The target is a phage tail protein from Oxalobacteraceae, possibly a single domain of it.

Target sequence: MSKQKIKVKLGNAPKNFKKVVEIVLLSGVIGEIEMSFIYRTRKQFAELVDERMAAAAEAEKVEAEKQSELETAGAAGGAPAVVKSKTVLDWFNEADEGNAAYVLKIADGWDLDDPFTEKSLLQLENENPGALNAIATVYRTAVAEARTKN

Starting binder sequence: SPRKEYRKMFRKEIRKFERKVKKTLRKIRKALKKGKDSGEELERLLLRLIQIFQRFEEILEIFADMAVLVFF

Structure prediction before any mutation:
Amino acid sequence: MSKQKIKVKLGNAPKNFKKVVEIVLLSGVIGEIEMSFIYRTRKQFAELVDERMAAAAEAEKVEAEKQSELETAGAAGGAPAVVKSKTVLDWFNEADEGNAAYVLKIADGWDLDDPFTEKSLLQLENENPGALNAIATVYRTAVAEARTKN
Amino acid sequence: SPRKEYRKMFRKEIRKFERKVKKTLRKIRKALKKGKDSGEELERLLLRLIQIFQRFEEILEIFADMAVLVFF
């Protein structure tokens, strides 16, 4: 495999870059996925971080309002209404959906035979817990390595 | 200073997390003292505790990303 150097041109950044993500299968065997990650400038990555912070703040606000409503209902002293609570499965599904949405923001493809979609990402995580986090970690590391080596 | 702001924001998140955990554990202890009729309340509180940890894990990931911008 030859390593190639090219002359740097401003405004000619590639659209994406490839990185291999290693995941531990339930069997203990190491699986590999070659991801096509979206190239982001430092400012574009900061914008992505800002978006995640804003979404987390909104989710916290919604949850705080829900907790306040539950406390107010309890203080009123009436018989508790039967409120359908979220199950453990509901919470994992919501977390997995959030993680899959993030992967769709940082990558545009992979070398798996399955289409690169939210459905496939959710199946990957269900069958291989931690896979979506591993993908996100490789992306973060790639951004950090470029800054450190330069 | 970006590093000072990062640490300040992170400490605030840690304090919020600690307060939510303490509050939820206090309610769990009270539910345990109520006996048999507290089962649904206890289940709800335990699921709330899991949710608090999951949200904090998300916050940790965001701060890991932010650290790339601040320290690297």
């Amino acid at each position: 495999m030859s390593k190639q150097k090219i002359k740097v041109k401003l405004g000619n950044a590639p659209k994406n870059f490839k990185k291999v993500v290693e995941i531990v299968l339930l069997s203990g065997v190491i699986g590999e996925i070659e991801m096509s990650f979206i190239y982001r400038t430092r400012k574009q990555f900061a914008e992505l971080v800002d978006e995640r912070m804003a979404a987390a703040a909104e989710a916290e606000k919604v949850e705080a309002e829900k907790q306040s409503e539950l406390e107010t209902a309890g203080a009123a002293g009436g018989a508790p209404a039967v409120v359908k609570s979220k199950t453990v499965l509901d919470w994992f599904n919501e977390a997995d959906e959030g993680n899959a949405a993030y992967v769709l923001k940082i990558a545009d493809g992979w070398d798996l035979d399955d289409p690169f979609t939210e459905k496939s990402l959710l199946q990957l995580e269900n069958e291989n817990p931690g896979a979506l986090n591993a993908i996100a970690t490789v992306y973060r590391t790639a951004v950090a390595e470029a800054r450190t080596k330069n | 200073s970006p590093r000072k702001e990062y640490r300040k924001m992170f400490r605030k998140e840690i304090r919020k997390f600690e307060r939510k955990v303490k509050k939820t554990l206090r309610k769990i202890r009270k539910a345990l003292k109520k006996g048999k009729d507290s089962g649904e309340e206890l289940e709800r509180l335990l699921l709330r505790l899991i949710q608090i940890f999951q949200r904090f894990e998300e916050i940790l990931e965001i701060f890991a990303d932010m650290a790339v911008l601040v320290f690297f």

All structures and binding effects described here come from computation, not measurement.

## Mutant 1

What is the predicted binding outcome of changing the binder's K to F at position 23, E to K at 61 and L to I at 69?

Result: Greatly impaired binding is predicted, so the starting design remains the current lead.

In the lead, binder K23 forms a salt bridge with target E71, binder E61 pairs with target R140, and binder L69 rests against target F45, A46 and V49. The mutant cannot be placed reliably. Lysine at 61 may repel R140, though any of the substitutions could contribute.

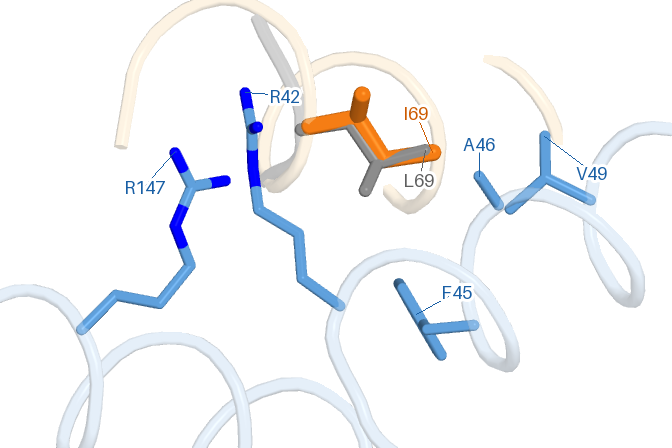
L to I at binder position 69 near target R42, F45, A46 and V49, with the old side chain gray, the new one orange and target residues blue. Dashes in these pictures mark polar contacts in a single prediction; only those that persist from model to model count as bonds in the text.

## Mutant 2

Are R to K at position 55 and L to P at 69 likely to strengthen binding?

Result: No, they are predicted to weaken it sharply.

The model finds no dependable binding arrangement. Lysine retains the charge that pairs binder R55 with target E63, making proline the likelier culprit. It lacks a backbone NH and could distort the second helix where L69 meets the target's hydrophobic surface.

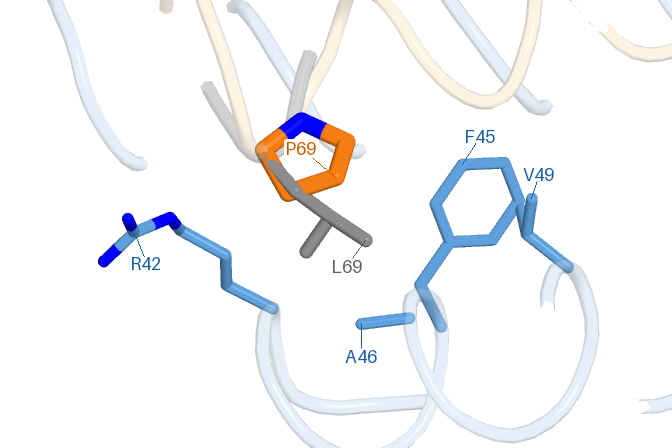
L to P at binder position 69, with target R42, F45, A46 and V49.

## Mutant 3

Would the binder be expected to bind better or worse after I to V at position 14, A to Y at 67 and V to L at 70?

Result: Worse, according to the prediction.

None of these positions touches the target consistently, before or after, so direct contacts do not explain the loss. Binder V68 does lose its contact with target F45, hinting that bulkier neighbours shift the helix end.

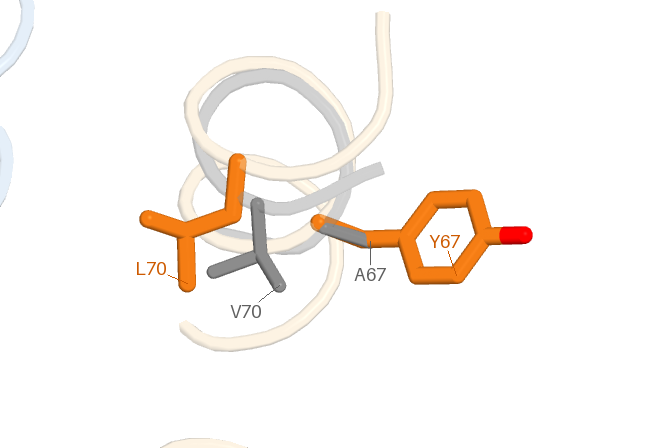
A to Y at binder position 67 and V to L at 70, with no target residue close enough to draw.

## Mutant 4

Up, down or flat: where does predicted binding go with K to H at position 16, L to W at 47 and R to M at 48?

Result: Down.

Binder K16 and R48 form salt bridges with target E60 and E63 respectively, while binder L47 leans on target W91. The mutant's placement is uncertain. Mostly neutral histidine and uncharged methionine are poor partners for this acidic stretch, and tryptophan may crowd W91.

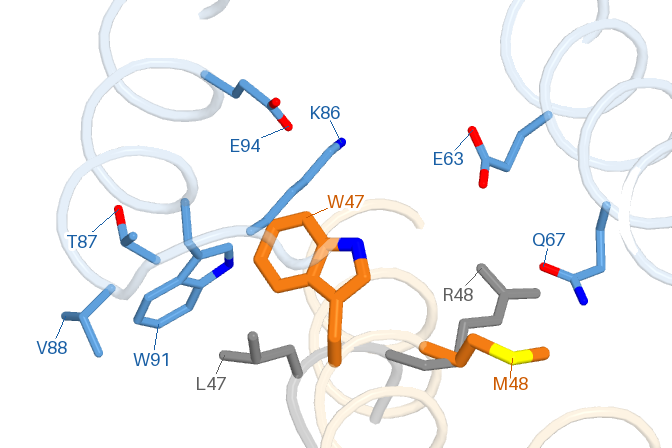
L to W at binder position 47 and R to M at 48, near target E63, Q67, V88 and W91.

## Mutant 5

Would E to M at position 61 and D to E at 65 make a stronger or weaker binding candidate?

Result: Weaker, the model suggests.

Binder E61 and D65 both pair with target R140 in the lead. M61 only grazes the target, and E65 keeps its links to target R52 and Y102 but loses the R140 salt bridge. Leaving that arginine without these acidic partners plausibly explains the decline.

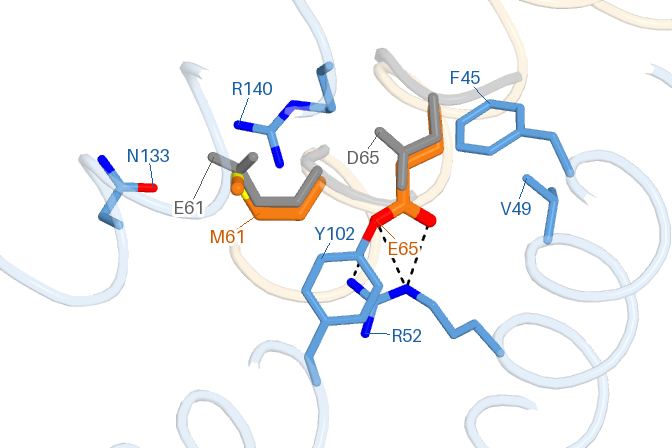
E to M at binder position 61 and D to E at 65, with target F45, R52, Y102 and R140.

## Mutant 6

Do L to M at position 47 and I to M at 62 do anything to predicted binding?

Result: Yes, they weaken it severely.

Binder L47 sits against target W91, and binder I62 against target R52 and M53. Methionine is also hydrophobic, yet no convincing complex emerges. Its flexible, unbranched chain may fit less snugly, though the two substitutions cannot be judged separately.

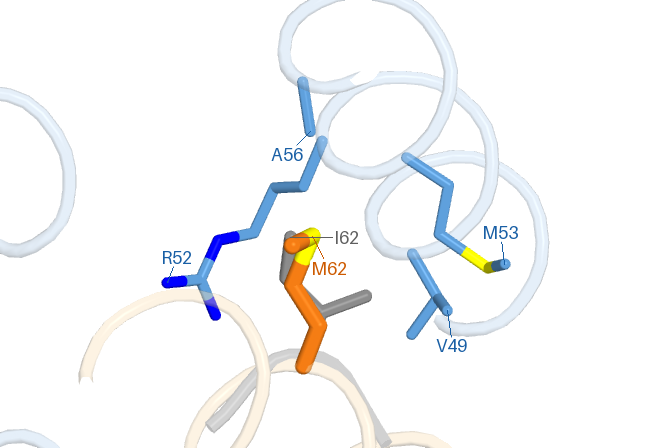
I to M at binder position 62, with target V49, R52, M53 and A56.

## Mutant 7

How would you characterise the predicted effect of M to W at position 66 and F to Q at 72?

Result: Binding is predicted to be essentially unchanged, and the lead stays.

Binder W66 covers target V49 and M53 as methionine does. Binder Q72 still lies against target R147 but loses a backbone hydrogen bond to it. New contacts elsewhere, including binder Q54 with target W91, may compensate.

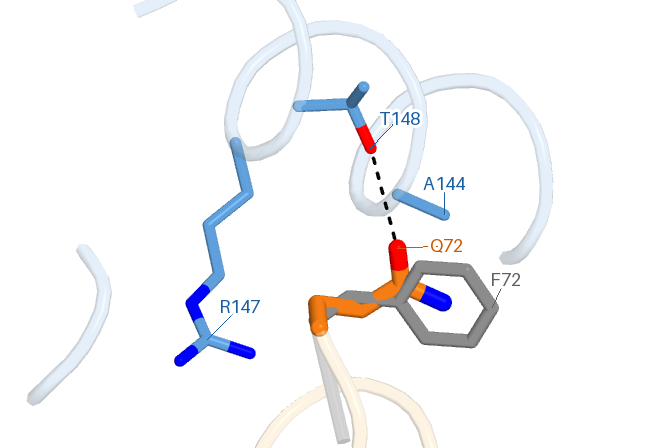
F to Q at binder position 72, with target A144, R147 and T148.

## Mutant 8

Is binding likely to strengthen with R to M at position 48, E to Y at 61 and I to D at 62?

Result: No, it probably becomes much weaker.

The mutant has no trustworthy modelled position. It removes the charges that pair binder R48 with target E63 and binder E61 with target R140. Aspartate also puts a charge where binder I62 covers target M53, probably a poor setting for one.

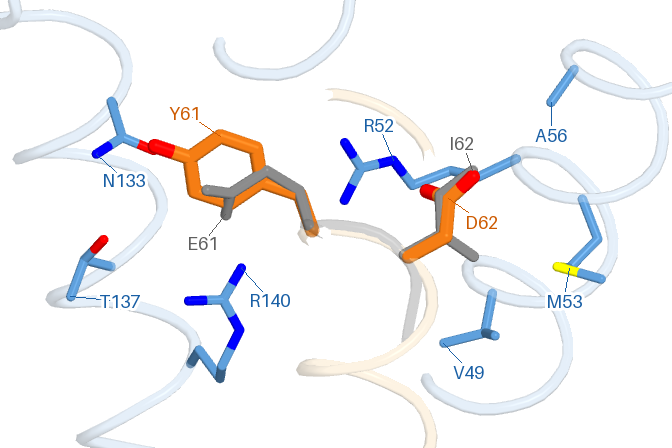
E to Y at binder position 61 and I to D at 62, laid onto the earlier design's pose near target R52, M53 and R140.

## Mutant 9

Should the binder bind better or worse after R to K at position 48 and F to K at 72?

Result: Worse, the model indicates.

How this mutant docks is unclear. Lysine at 72 brings positive charge to a position beside target R147, suggesting repulsion. At 48 it keeps the charge but may not reproduce arginine's reach toward target E63 and Q67.

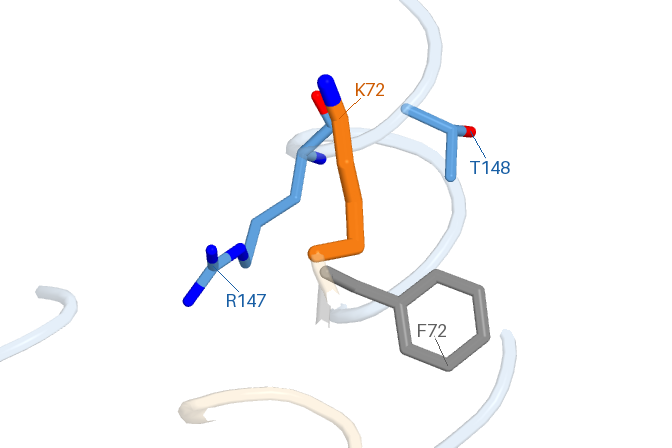
F to K at binder position 72, with target R147 and T148.

## Mutant 10

Is predicted binding up, down or flat with K to Y at positions 20 and 27 and A to Y at 64?

Result: Down.

On the binder's first helix, K20 and K27 lose their salt bridges to target E60 and E71. Y20 hydrogen-bonds to E60 instead, and Y27 lies over target L70 and E71. Binder Y64 touches target R140 as alanine does, but binder V68 loses that contact. The added aromatic surface apparently fails to repay these losses.

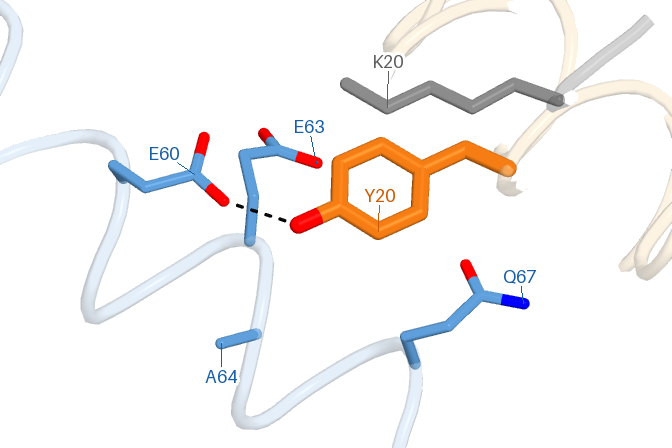
K to Y at binder position 20, with target E60, E63 and Q67.

## Mutant 11

Do K to R at position 27 and L to F at 47 give a stronger or weaker candidate?

Result: Neither; predicted binding is about equal, and the starting design still leads.

Binder R27 preserves the salt bridge to target E71. Binder F47 stays against target W91 and also reaches target K86. Both keep the original chemistry, which may be why little changes.

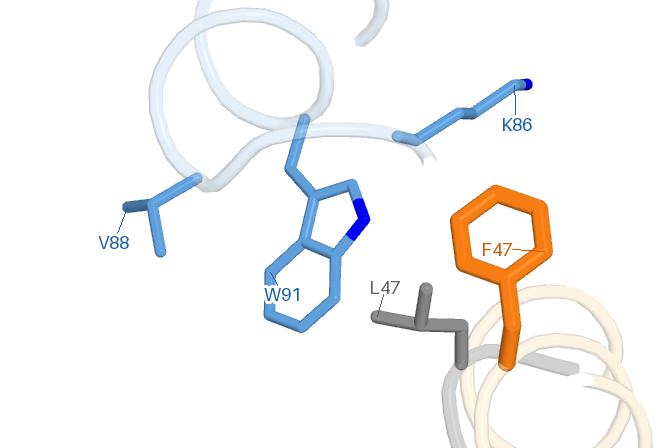
L to F at binder position 47, with target K86, V88 and W91.

## Mutant 12

Does predicted binding respond at all to Q to G at position 51, R to F at 55 and F to T at 72?

Result: Yes, it strengthens, and this mutant becomes the current lead.

Binder Q51 and R55 give up their polar links to target E63. G51 scarcely brushes target W91, while F55 settles against target A56 and E60. Binder T72 keeps the backbone hydrogen bond with target R147, adds further hydrogen bonding to it and touches target T148. The ring's fit and threonine's hydroxyl could both help, but neither is tested alone.

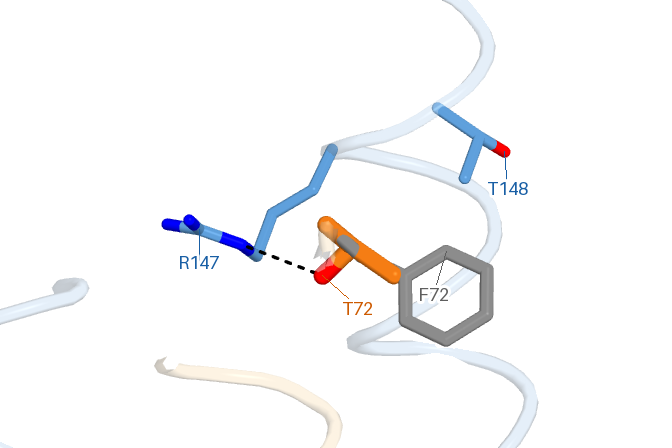
F to T at binder position 72, with target R147 and T148.

## Mutant 13

What binding outcome is predicted for E to V at position 61 and A to V at 64?

Result: Impaired binding is predicted relative to the new lead.

Binder V61 forfeits the salt bridge to target R140 and hardly reaches it or target R52. Binder V64 simply keeps alanine's contact with R140, while binder L47 slips from target T87 and V88. Valine's inability to hydrogen-bond with the arginines through its side chain is one plausible cause.

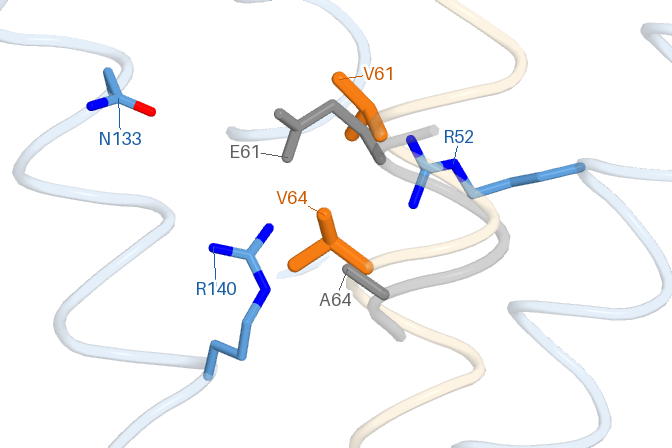
E to V at binder position 61 and A to V at 64, with target R52, N133 and R140.

## Mutant 14

Are L to G at position 47 and Q to L at 54 likely to improve binding?

Result: Yes, likely, and both carry forward into the current lead.

Binder Q54 touches target W91, whereas L54 extends across target W91, F92 and A95, a hydrophobic patch well suited to leucine. Binder G47 gives up contact with target T87 and V88 but retains a backbone hydrogen bond to W91. Binder I50 now reaches V88, so removing bulk may let the helix settle as leucine fills the patch.

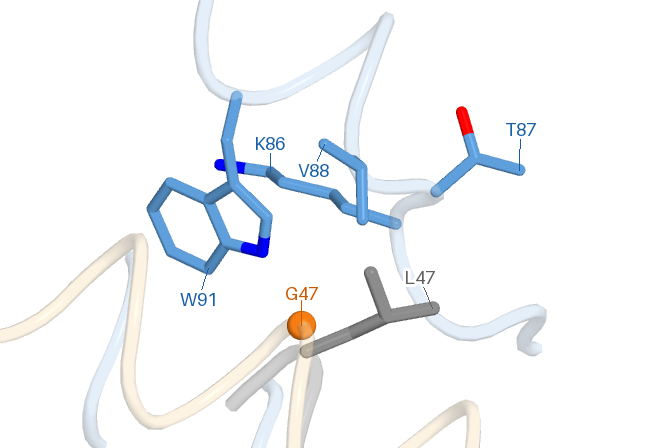
L to G at binder position 47, with target K86, T87, V88 and W91.

## Mutant 15

Would modelled binding be better or worse after R to N at position 48, E to S at 61 and I to S at 62?

Result: Much worse.

Binder N48 hydrogen-bonds to target Q67, which arginine rests against. Binder S61 trades the salt bridge for hydrogen bonds with target R52 and R140. Binder S62 still touches target M53 but no longer covers R52. Losing isoleucine's hydrophobic bulk may outweigh the new polar contacts.

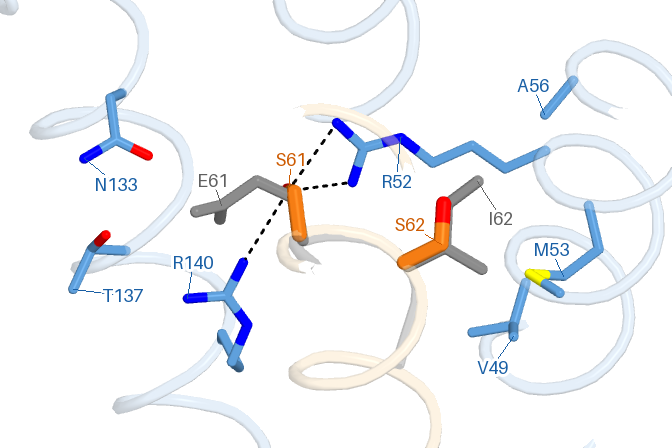
E to S at binder position 61 and I to S at 62, with target R52, M53 and R140.

## Mutant 16

Up, down or flat: how do R to F at position 44 and G to W at 47 affect predicted binding?

Result: Down, steeply.

Binder F44 touches target S85 as arginine does. Binder W47 gains contact with target T87 and V88, but binder I50 loses V88. Tryptophan may wedge the helices apart, although losing the charge at 44 could also matter.

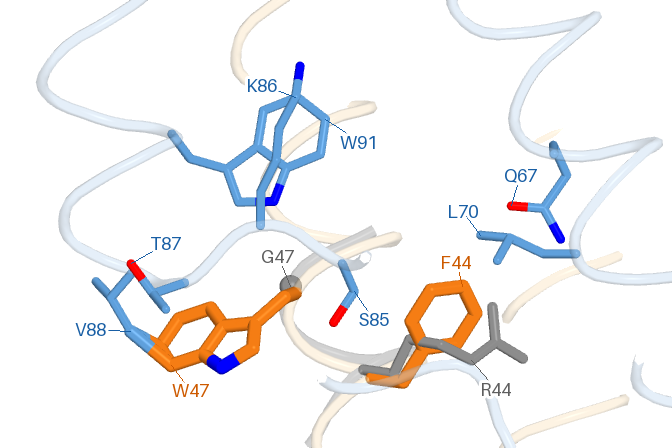
R to F at binder position 44 and G to W at 47, with target S85, T87, V88 and W91.

## Mutant 17

Is a binder with K to R at position 8 and E to S at 61 a stronger or weaker candidate?

Result: Stronger, by prediction, and it becomes the current lead.

Binder position 8 has no lasting target contact either way. Binder S61 loses the salt bridge but hydrogen-bonds to target R52 and R140 and keeps the backbone bond with R140. This small hydroxyl is the likelier source of the gain, though an indirect effect of R8 remains possible. Mutant 15 also carries S61, which suggests its trouble lies at 48 or 62.

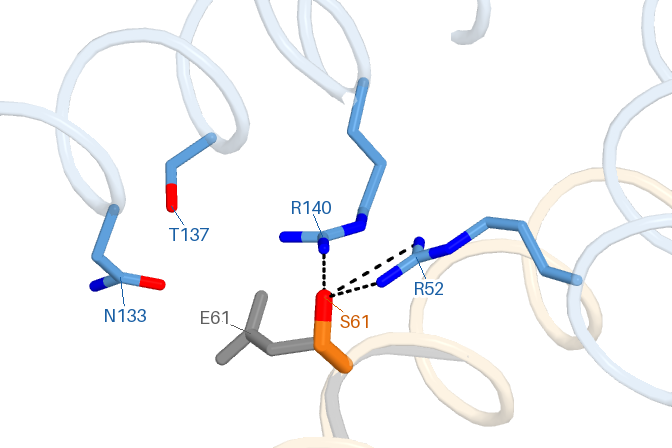
E to S at binder position 61, with target R52, N133, T137 and R140.

## Mutant 18

Do K to R at position 34 and E to D at 57 make any difference to predicted binding?

Result: Not really, so neither is kept.

Both substitutions preserve charge, and neither position engages the target steadily before or after, which fits the neutral outcome.

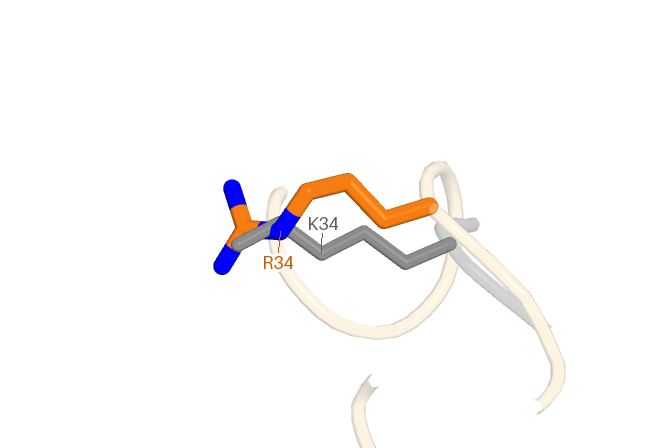
K to R at binder position 34, with no target residue near enough to draw.

## Mutant 19

How would you describe the predicted outcome of K to N at position 16 and D to E at 65?

Result: Impaired binding is predicted.

Binder N16 loses lysine's salt bridge to target E60. As in mutant 5, binder E65 keeps its links to target R52 and Y102 but loses the R140 salt bridge. Binder E58 also stops pairing with R52, and binder S61 loses its backbone bond with R140. Glutamate's extra carbon may upset this network, though it is never tested alone.

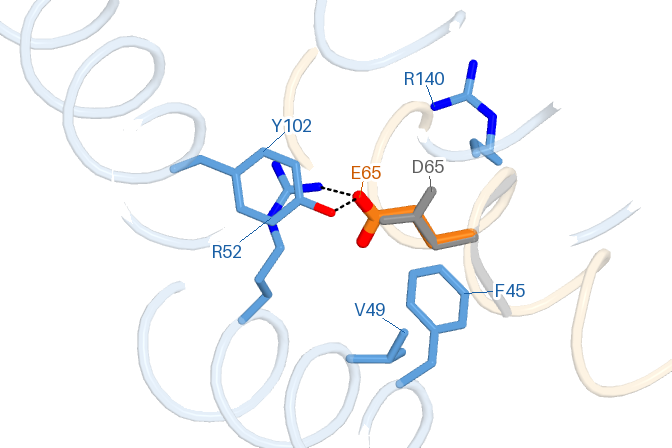
D to E at binder position 65, with target F45, R52, Y102 and R140.

## What the predictions favor

The best design is mutant 17, which combines the substitutions of mutants 12, 14 and 17. It has a confidently modelled interface and is predicted to bind far better than the start.

Final binder sequence: SPRKEYRRMFRKEIRKFERKVKKTLRKIRKALKKGKDSGEELERLLGRLIGIFLFFEEILSIFADMAVLVFT

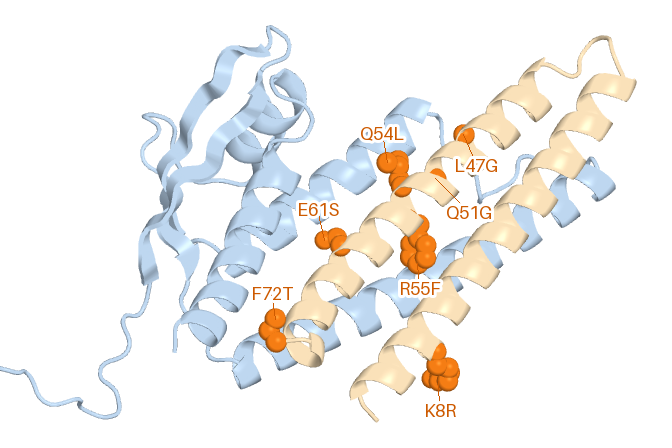
The final complex, with the target pale blue, the binder pale orange and side chains that differ from the start as orange spheres.

The binder's second helix carries most of the interface, and the predictions favor hydrophobic side chains along it. Binder I50 and L54 cover the target patch around V88, W91 and F92, with glycines nearby at 47 and 51, and binder F55 meets target A56 and E60. Binder I62, F63, M66, V68 and L69 cover the surface formed by target F45, V49 and M53.

Around the target's arginines, the favored side chains are short and polar: binder S61 and D65 for target R52 and R140, and binder T72 for target R147. On the first helix, positive charges at 16, 20 and 27 complement target E60 and E71.

Since every mutant combines substitutions, the warnings are inferences. The predictions argue against tryptophan at binder position 47, proline at 69, lysine at 61 or 72, hydrophobic side chains at 61, and lengthening D65. They also favor leaving binder R48, I62 and L69 alone, as every mutant that replaces one of them fares worse.